# Fitting a minibinder to a DinB-like protein

How can a binder cover exposed hydrophobic side chains while satisfying the histidines and charged groups beside them? That is the problem posed by this largely helical site on a DinB-like domain-containing protein from Meiothermus. The starting 90-residue minibinder meets it with three helices and an acidic loop. All structures and binding effects here are calculated, not measured.

Target sequence: MEYPEQEKFVHAGLTKALLSGLEMAFEGDETNQSYGWYNGLLFSLEPLSAAQAGQSITEGGSTIAAHADHALLTLRVVLAMLNNQRIEADWQSSWKLRQLSEAEWNQLKSELRQQYQATRALIQEKPFWRETELTQMIHHIAHTAYHASAIRQILRSAP

Starting binder: SDFDDFEFNDDDDGDEGSAEGQLLSIAEALRPNTSPEDYEELVSLAKQFAKALKNAKTEKDYKKLIKILQKILKILLKIFKKMAERQAKQ

Each candidate edits the incumbent, the best binder so far, and is compared with it. Edits are discarded unless the candidate takes its place.

## Candidate 1

Q: What do Phe6→Tyr and Phe8→Tyr do in the binder's loop?

A: Computed binding goes up sharply, making this the incumbent. The pose shifts. Tyr6 keeps target His139 and His143 but leaves Ala142 and Tyr146, while Tyr8 moves from target Thr74, Val78 and the histidines to Val77 and Trp91. Hydroxyl-bearing rings may suit this partly polar surface, though neither edit can be credited alone.

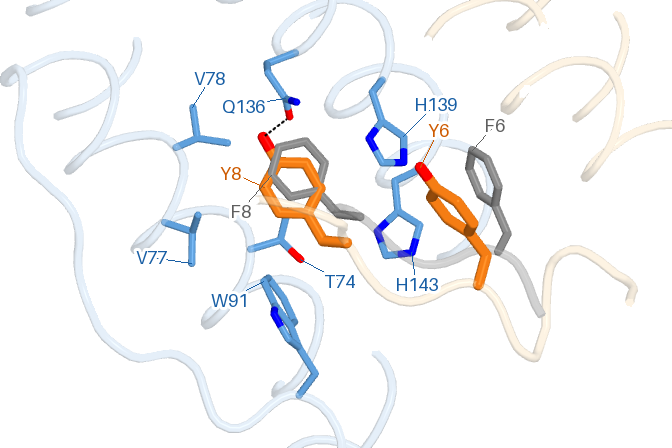
Phe6→Tyr and Phe8→Tyr, old side chains gray and new orange, with target Val77, Trp91, His139 and His143 in blue. These views use one predicted model apiece and draw its polar contacts as dashes; the text counts only contacts that most of the models share.

## Candidate 2

Q: How does Ala19→Pro fare in the binder's first helix?

A: It is predicted to bind far worse. Ala19 touches target Glu131 and hydrogen-bonds to it through the backbone. The variant cannot be placed reliably, but proline's missing amide hydrogen could disrupt that bond or the helix.

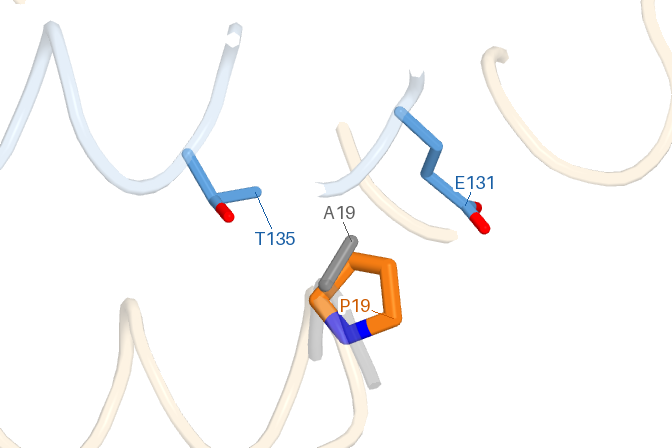
Ala19→Pro with target Glu131 and Thr135.

## Candidate 3

Q: What follows from Tyr8→Glu in the loop plus Met83→Tyr in the third helix?

A: The calculation strongly disfavors the pair. In the incumbent, Tyr8 lies against target Val77 and Trp91, and Met83 against target Tyr146 and Ser149. No dependable pose emerges. Glutamate may suit its nonpolar neighbors poorly, but either edit could be responsible.

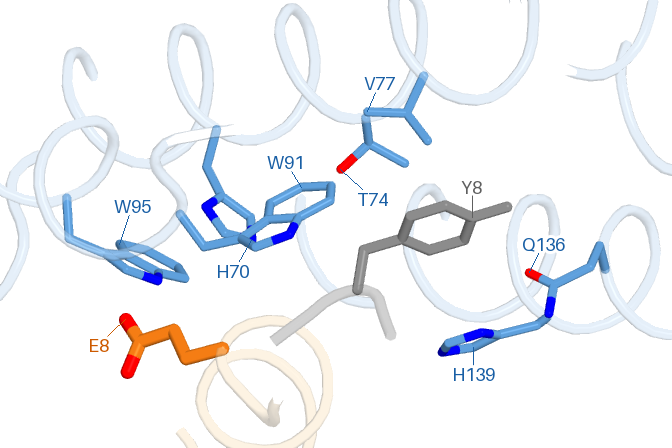
Tyr8→Glu, overlaid on the incumbent's pose, with target Val77 and Trp91.

## Candidate 4

Q: What is the effect of Tyr6→Ile in the loop?

A: Computed binding goes down steeply. Tyr6 rests against target His139 and His143, whereas the variant's placement is uncertain. A flat ring probably fits these histidines better than a branched aliphatic chain.

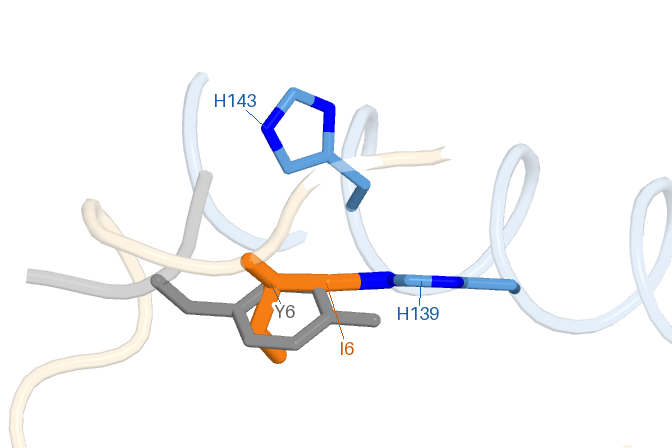
Tyr6→Ile with target His139 and His143.

## Candidate 5

Q: How does Leu53→Phe fare in the second helix?

A: It is computed to be very unfavorable. Leucine touches target Phe9 and Glu131; phenylalanine trades Phe9 for Leu134. The pose shifts, and binder Gln22 loses its hydrogen bond to target Gln136, suggesting that the added bulk disturbs the wider fit.

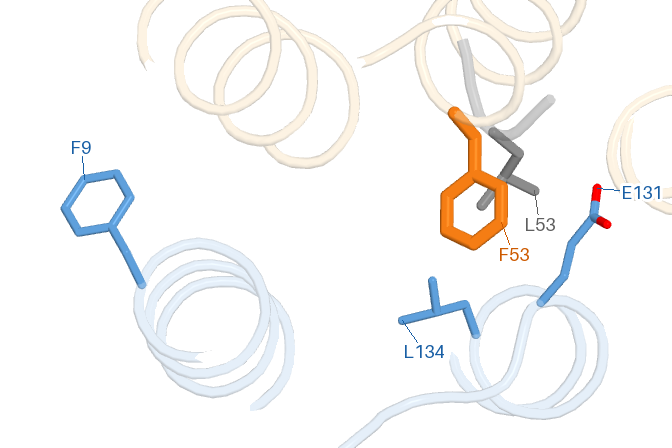
Leu53→Phe with target Phe9, Glu131 and Leu134.

## Candidate 6

Q: What about Lys81→Leu in the third helix with Gln87→Ile in the tail?

A: The pair is predicted to bind much worse. Lys81 contacts target Trp37, and Gln87 target Gln153. Both become hydrophobic, but without a trustworthy new pose, contacts cannot explain the decline.

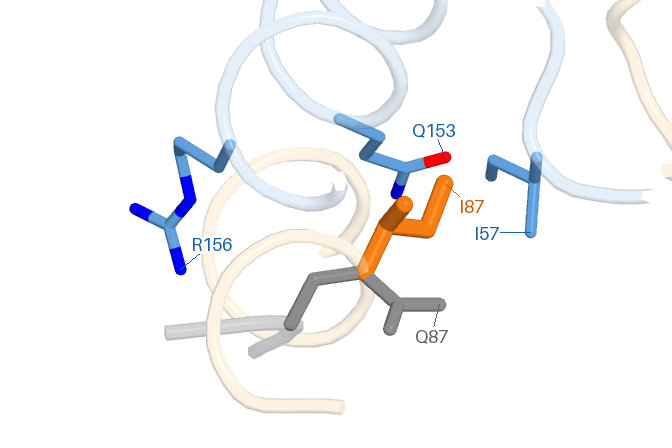
Gln87→Ile, overlaid on the incumbent's pose, with target Ile57, Gln153 and Arg156.

## Candidate 7

Q: What does Tyr8→Gln do in the loop?

A: It is heavily disfavored by the calculation. The ring against target Val77 and Trp91 is gone, and the pose is unresolved. Since neutral glutamine also fares poorly, ring loss seems a better common explanation than glutamate's charge.

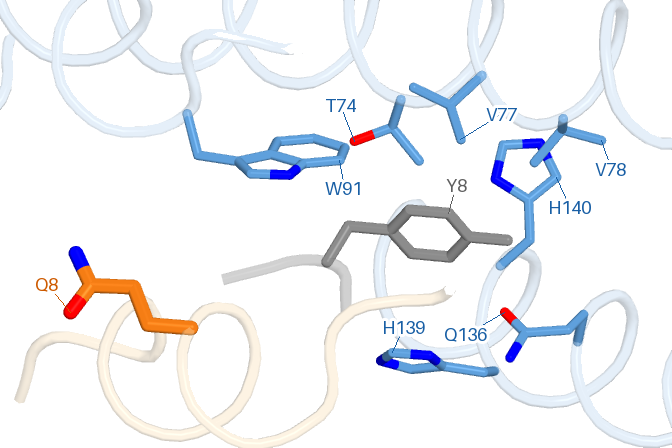
Tyr8→Gln, overlaid on the incumbent's pose, with target Val77 and Trp91.

## Candidate 8

Q: How do Ala19→Ile in the first helix and Glu59→Asp in the third fare?

A: Computed binding goes down a long way. Ile19 retains alanine's contacts with target Glu131, and Asp59 still hydrogen-bonds to target His11, so the edited sites explain little. Elsewhere, binder Gln22 loses its hydrogen bond to target Thr135, which may contribute.

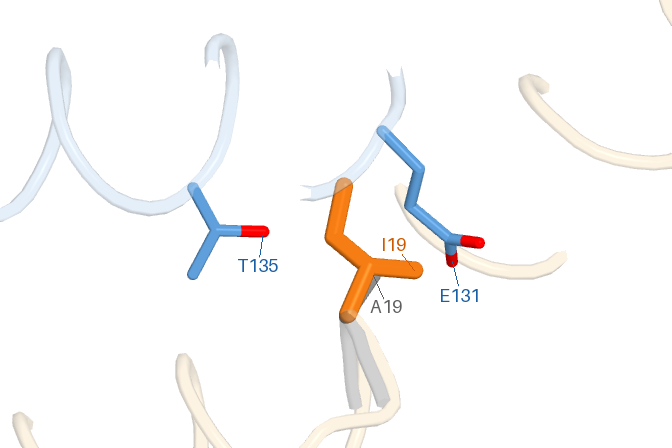
Ala19→Ile with target Glu131 and Thr135.

## Candidate 9

Q: What happens with Glu59→Trp and Tyr62→His in the third helix?

A: Together they are computed to be highly unfavorable. Trp59 touches target His11 without glutamate's hydrogen bond. His62 also touches it, but loses tyrosine's contact with target Phe9 and Leu14 and its bond to the target's Val10 backbone. Either edit's losses could matter.

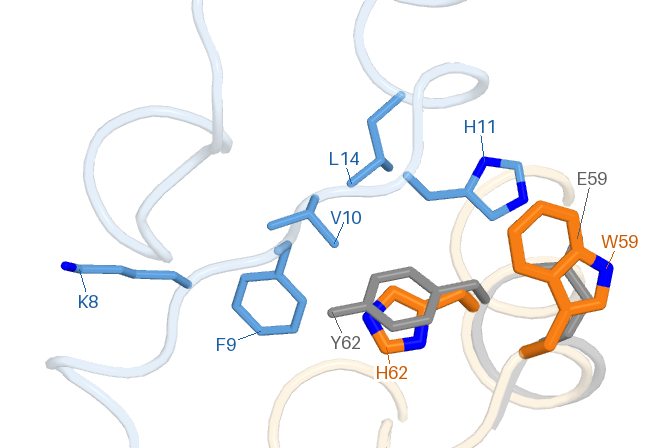
Glu59→Trp and Tyr62→His with target Phe9, Val10, His11 and Leu14.

## Candidate 10

Q: What comes of Leu23→Val and Ile26→Val in the first helix?

A: This candidate is predicted to bind far worse. Leu23 reaches target Ile138, and Ile26 target His139. The shorter valines may fall short, although no reliable pose confirms this.

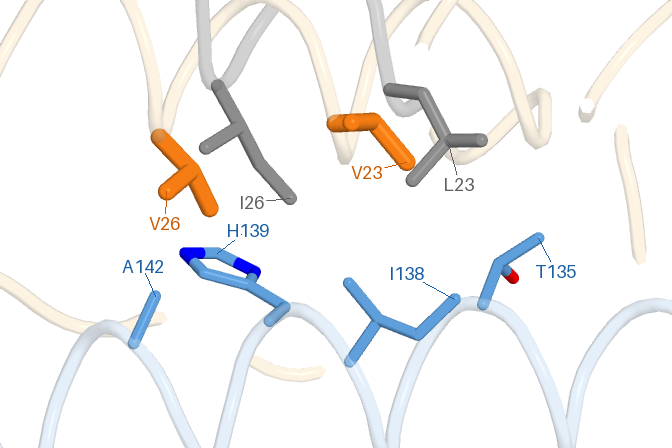
Leu23→Val and Ile26→Val with target Ile138 and His139.

## Candidate 11

Q: What does Glu59→Phe do alone?

A: Computed binding goes down sharply. Phenylalanine exchanges the hydrogen bond to target His11 for contact with target Gln6 and Phe9, while binder Ala19 loses its backbone bond to target Glu131. New contacts, here and elsewhere, apparently do not compensate.

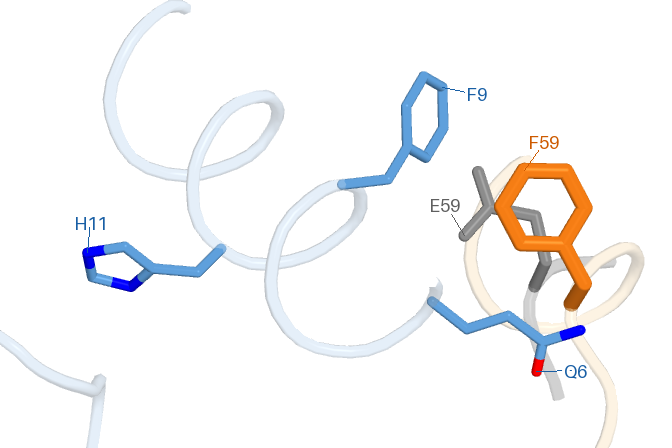
Glu59→Phe with target Gln6, Phe9 and His11.

## Candidate 12

Q: How do Ala19→Gly in the first helix and Phe80→Arg in the third fare?

A: The calculation strongly disfavors them. Phe80 sits among target Trp37, Ala142, Ala145 and Tyr146; in the variant's different pose, Arg80 lies by target Val10 and Phe128. Gly19 leaves target Glu131 and only grazes target Ser20. Charge may be unwelcome in the hydrophobic patch, but glycine could also loosen its helix.

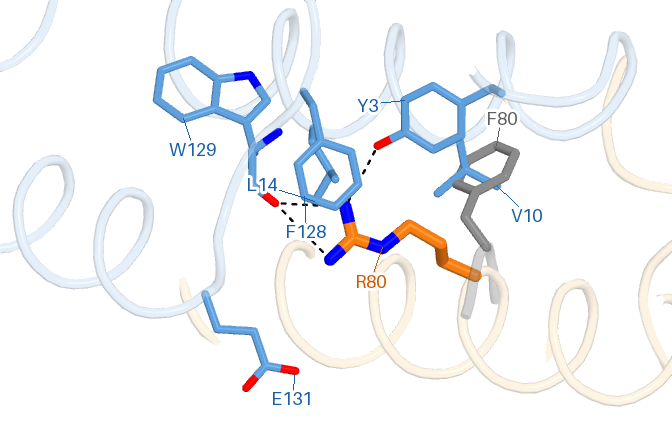
Phe80→Arg, with the incumbent overlaid on the new pose, near target Val10, Phe128 and Trp129.

## Candidate 13

Q: What is the effect of Tyr62→Ala in the third helix?

A: It is computed to be very unfavorable. Alanine touches target Phe9 and Val10, but gives up target His11, Leu14 and the hydrogen bond to Val10's backbone. This lone edit suggests that tyrosine's reach, hydroxyl or both matter.

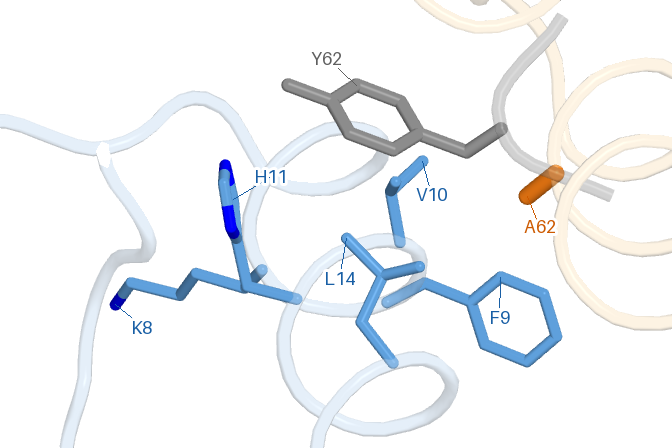
Tyr62→Ala with target Phe9, Val10, His11 and Leu14.

## Candidate 14

Q: How does Leu23→Ile fare in the first helix?

A: It is predicted to bind much worse. Leucine sits against target Ile138, which isoleucine only brushes. Like valine, isoleucine branches near the backbone, so shape probably counts here as well as hydrophobicity.

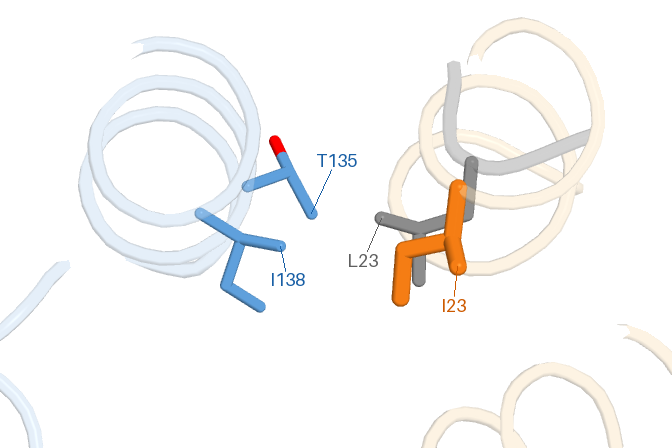
Leu23→Ile with target Thr135 and Ile138.

## Candidate 15

Q: What does Lys81→Gly do in the third helix?

A: Computed binding goes up, and this becomes the incumbent. Lysine leans on target Trp37, whereas glycine only skims target Tyr35 and Trp37. Binder Lys74 and Lys78 now reach target Tyr35, and binder Leu73 reaches target Leu18. Removing bulk, which the earlier leucine retains, may let the helix settle closer.

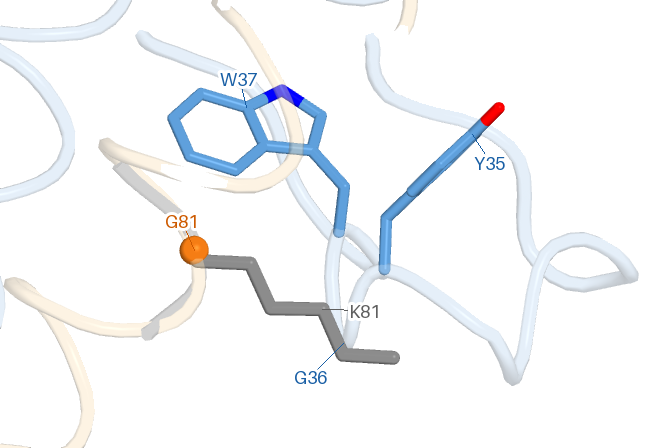
Lys81→Gly with target Tyr35, Gly36 and Trp37.

## Candidate 16

Q: What follows from Ile26→Ser in the first helix and Ala84→Leu in the third?

A: The pair is heavily disfavored by the calculation. Ile26 contacts target His139, and Ala84 fits against target Ser149 and Arg152; the variant has no credible placement. Serine may forfeit packing, or leucine may crowd its neighbors.

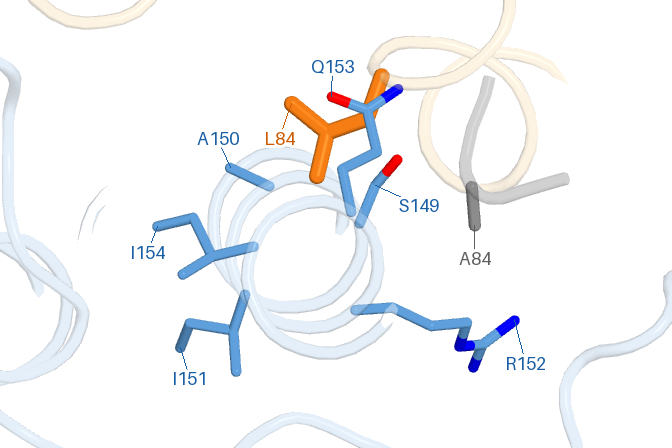
Ala84→Leu, overlaid on the incumbent's pose, with target Ser149 and Arg152.

## What this target wants

The best design is candidate 15, carrying Phe6→Tyr, Phe8→Tyr and Lys81→Gly. It is predicted to bind far better than the start, with a confidently modelled interface.

Final binder: SDFDDYEYNDDDDGDEGSAEGQLLSIAEALRPNTSPEDYEELVSLAKQFAKALKNAKTEKDYKKLIKILQKILKILLKIFGKMAERQAKQ

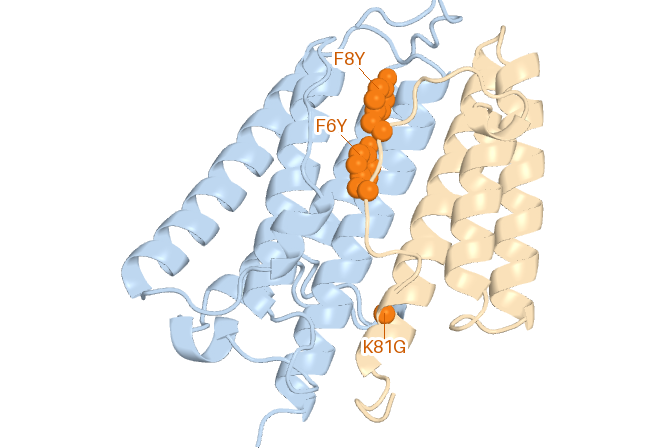
The final complex, target pale blue and binder pale orange, with side chains that differ from the start as orange spheres.

In the binder's loop, the predictions favor aromatic rings at positions 6 and 8, with paired tyrosines ahead of paired phenylalanines. Their exact partners vary between models: in the final one, Tyr6 meets the target's histidine cluster and Trp91, while Tyr8 meets target Met81 and Gln136.

Along the helices, single edits support leucine at 23 against target Ile138, leucine at 53 against target Phe9, glutamate at 59 bonding to target His11, and tyrosine at 62 for packing and hydrogen bonding. Glycine is preferred at 81, beside target Trp37. Keeping the binder's hydrophobic Ile26 and Phe80 and small Ala84 also looks prudent, though that evidence comes only from paired edits.

The predictions argue against removing the binder's interface rings, placing proline at 19, branching near the backbone at 23, or adding aromatic bulk at 53 or 59.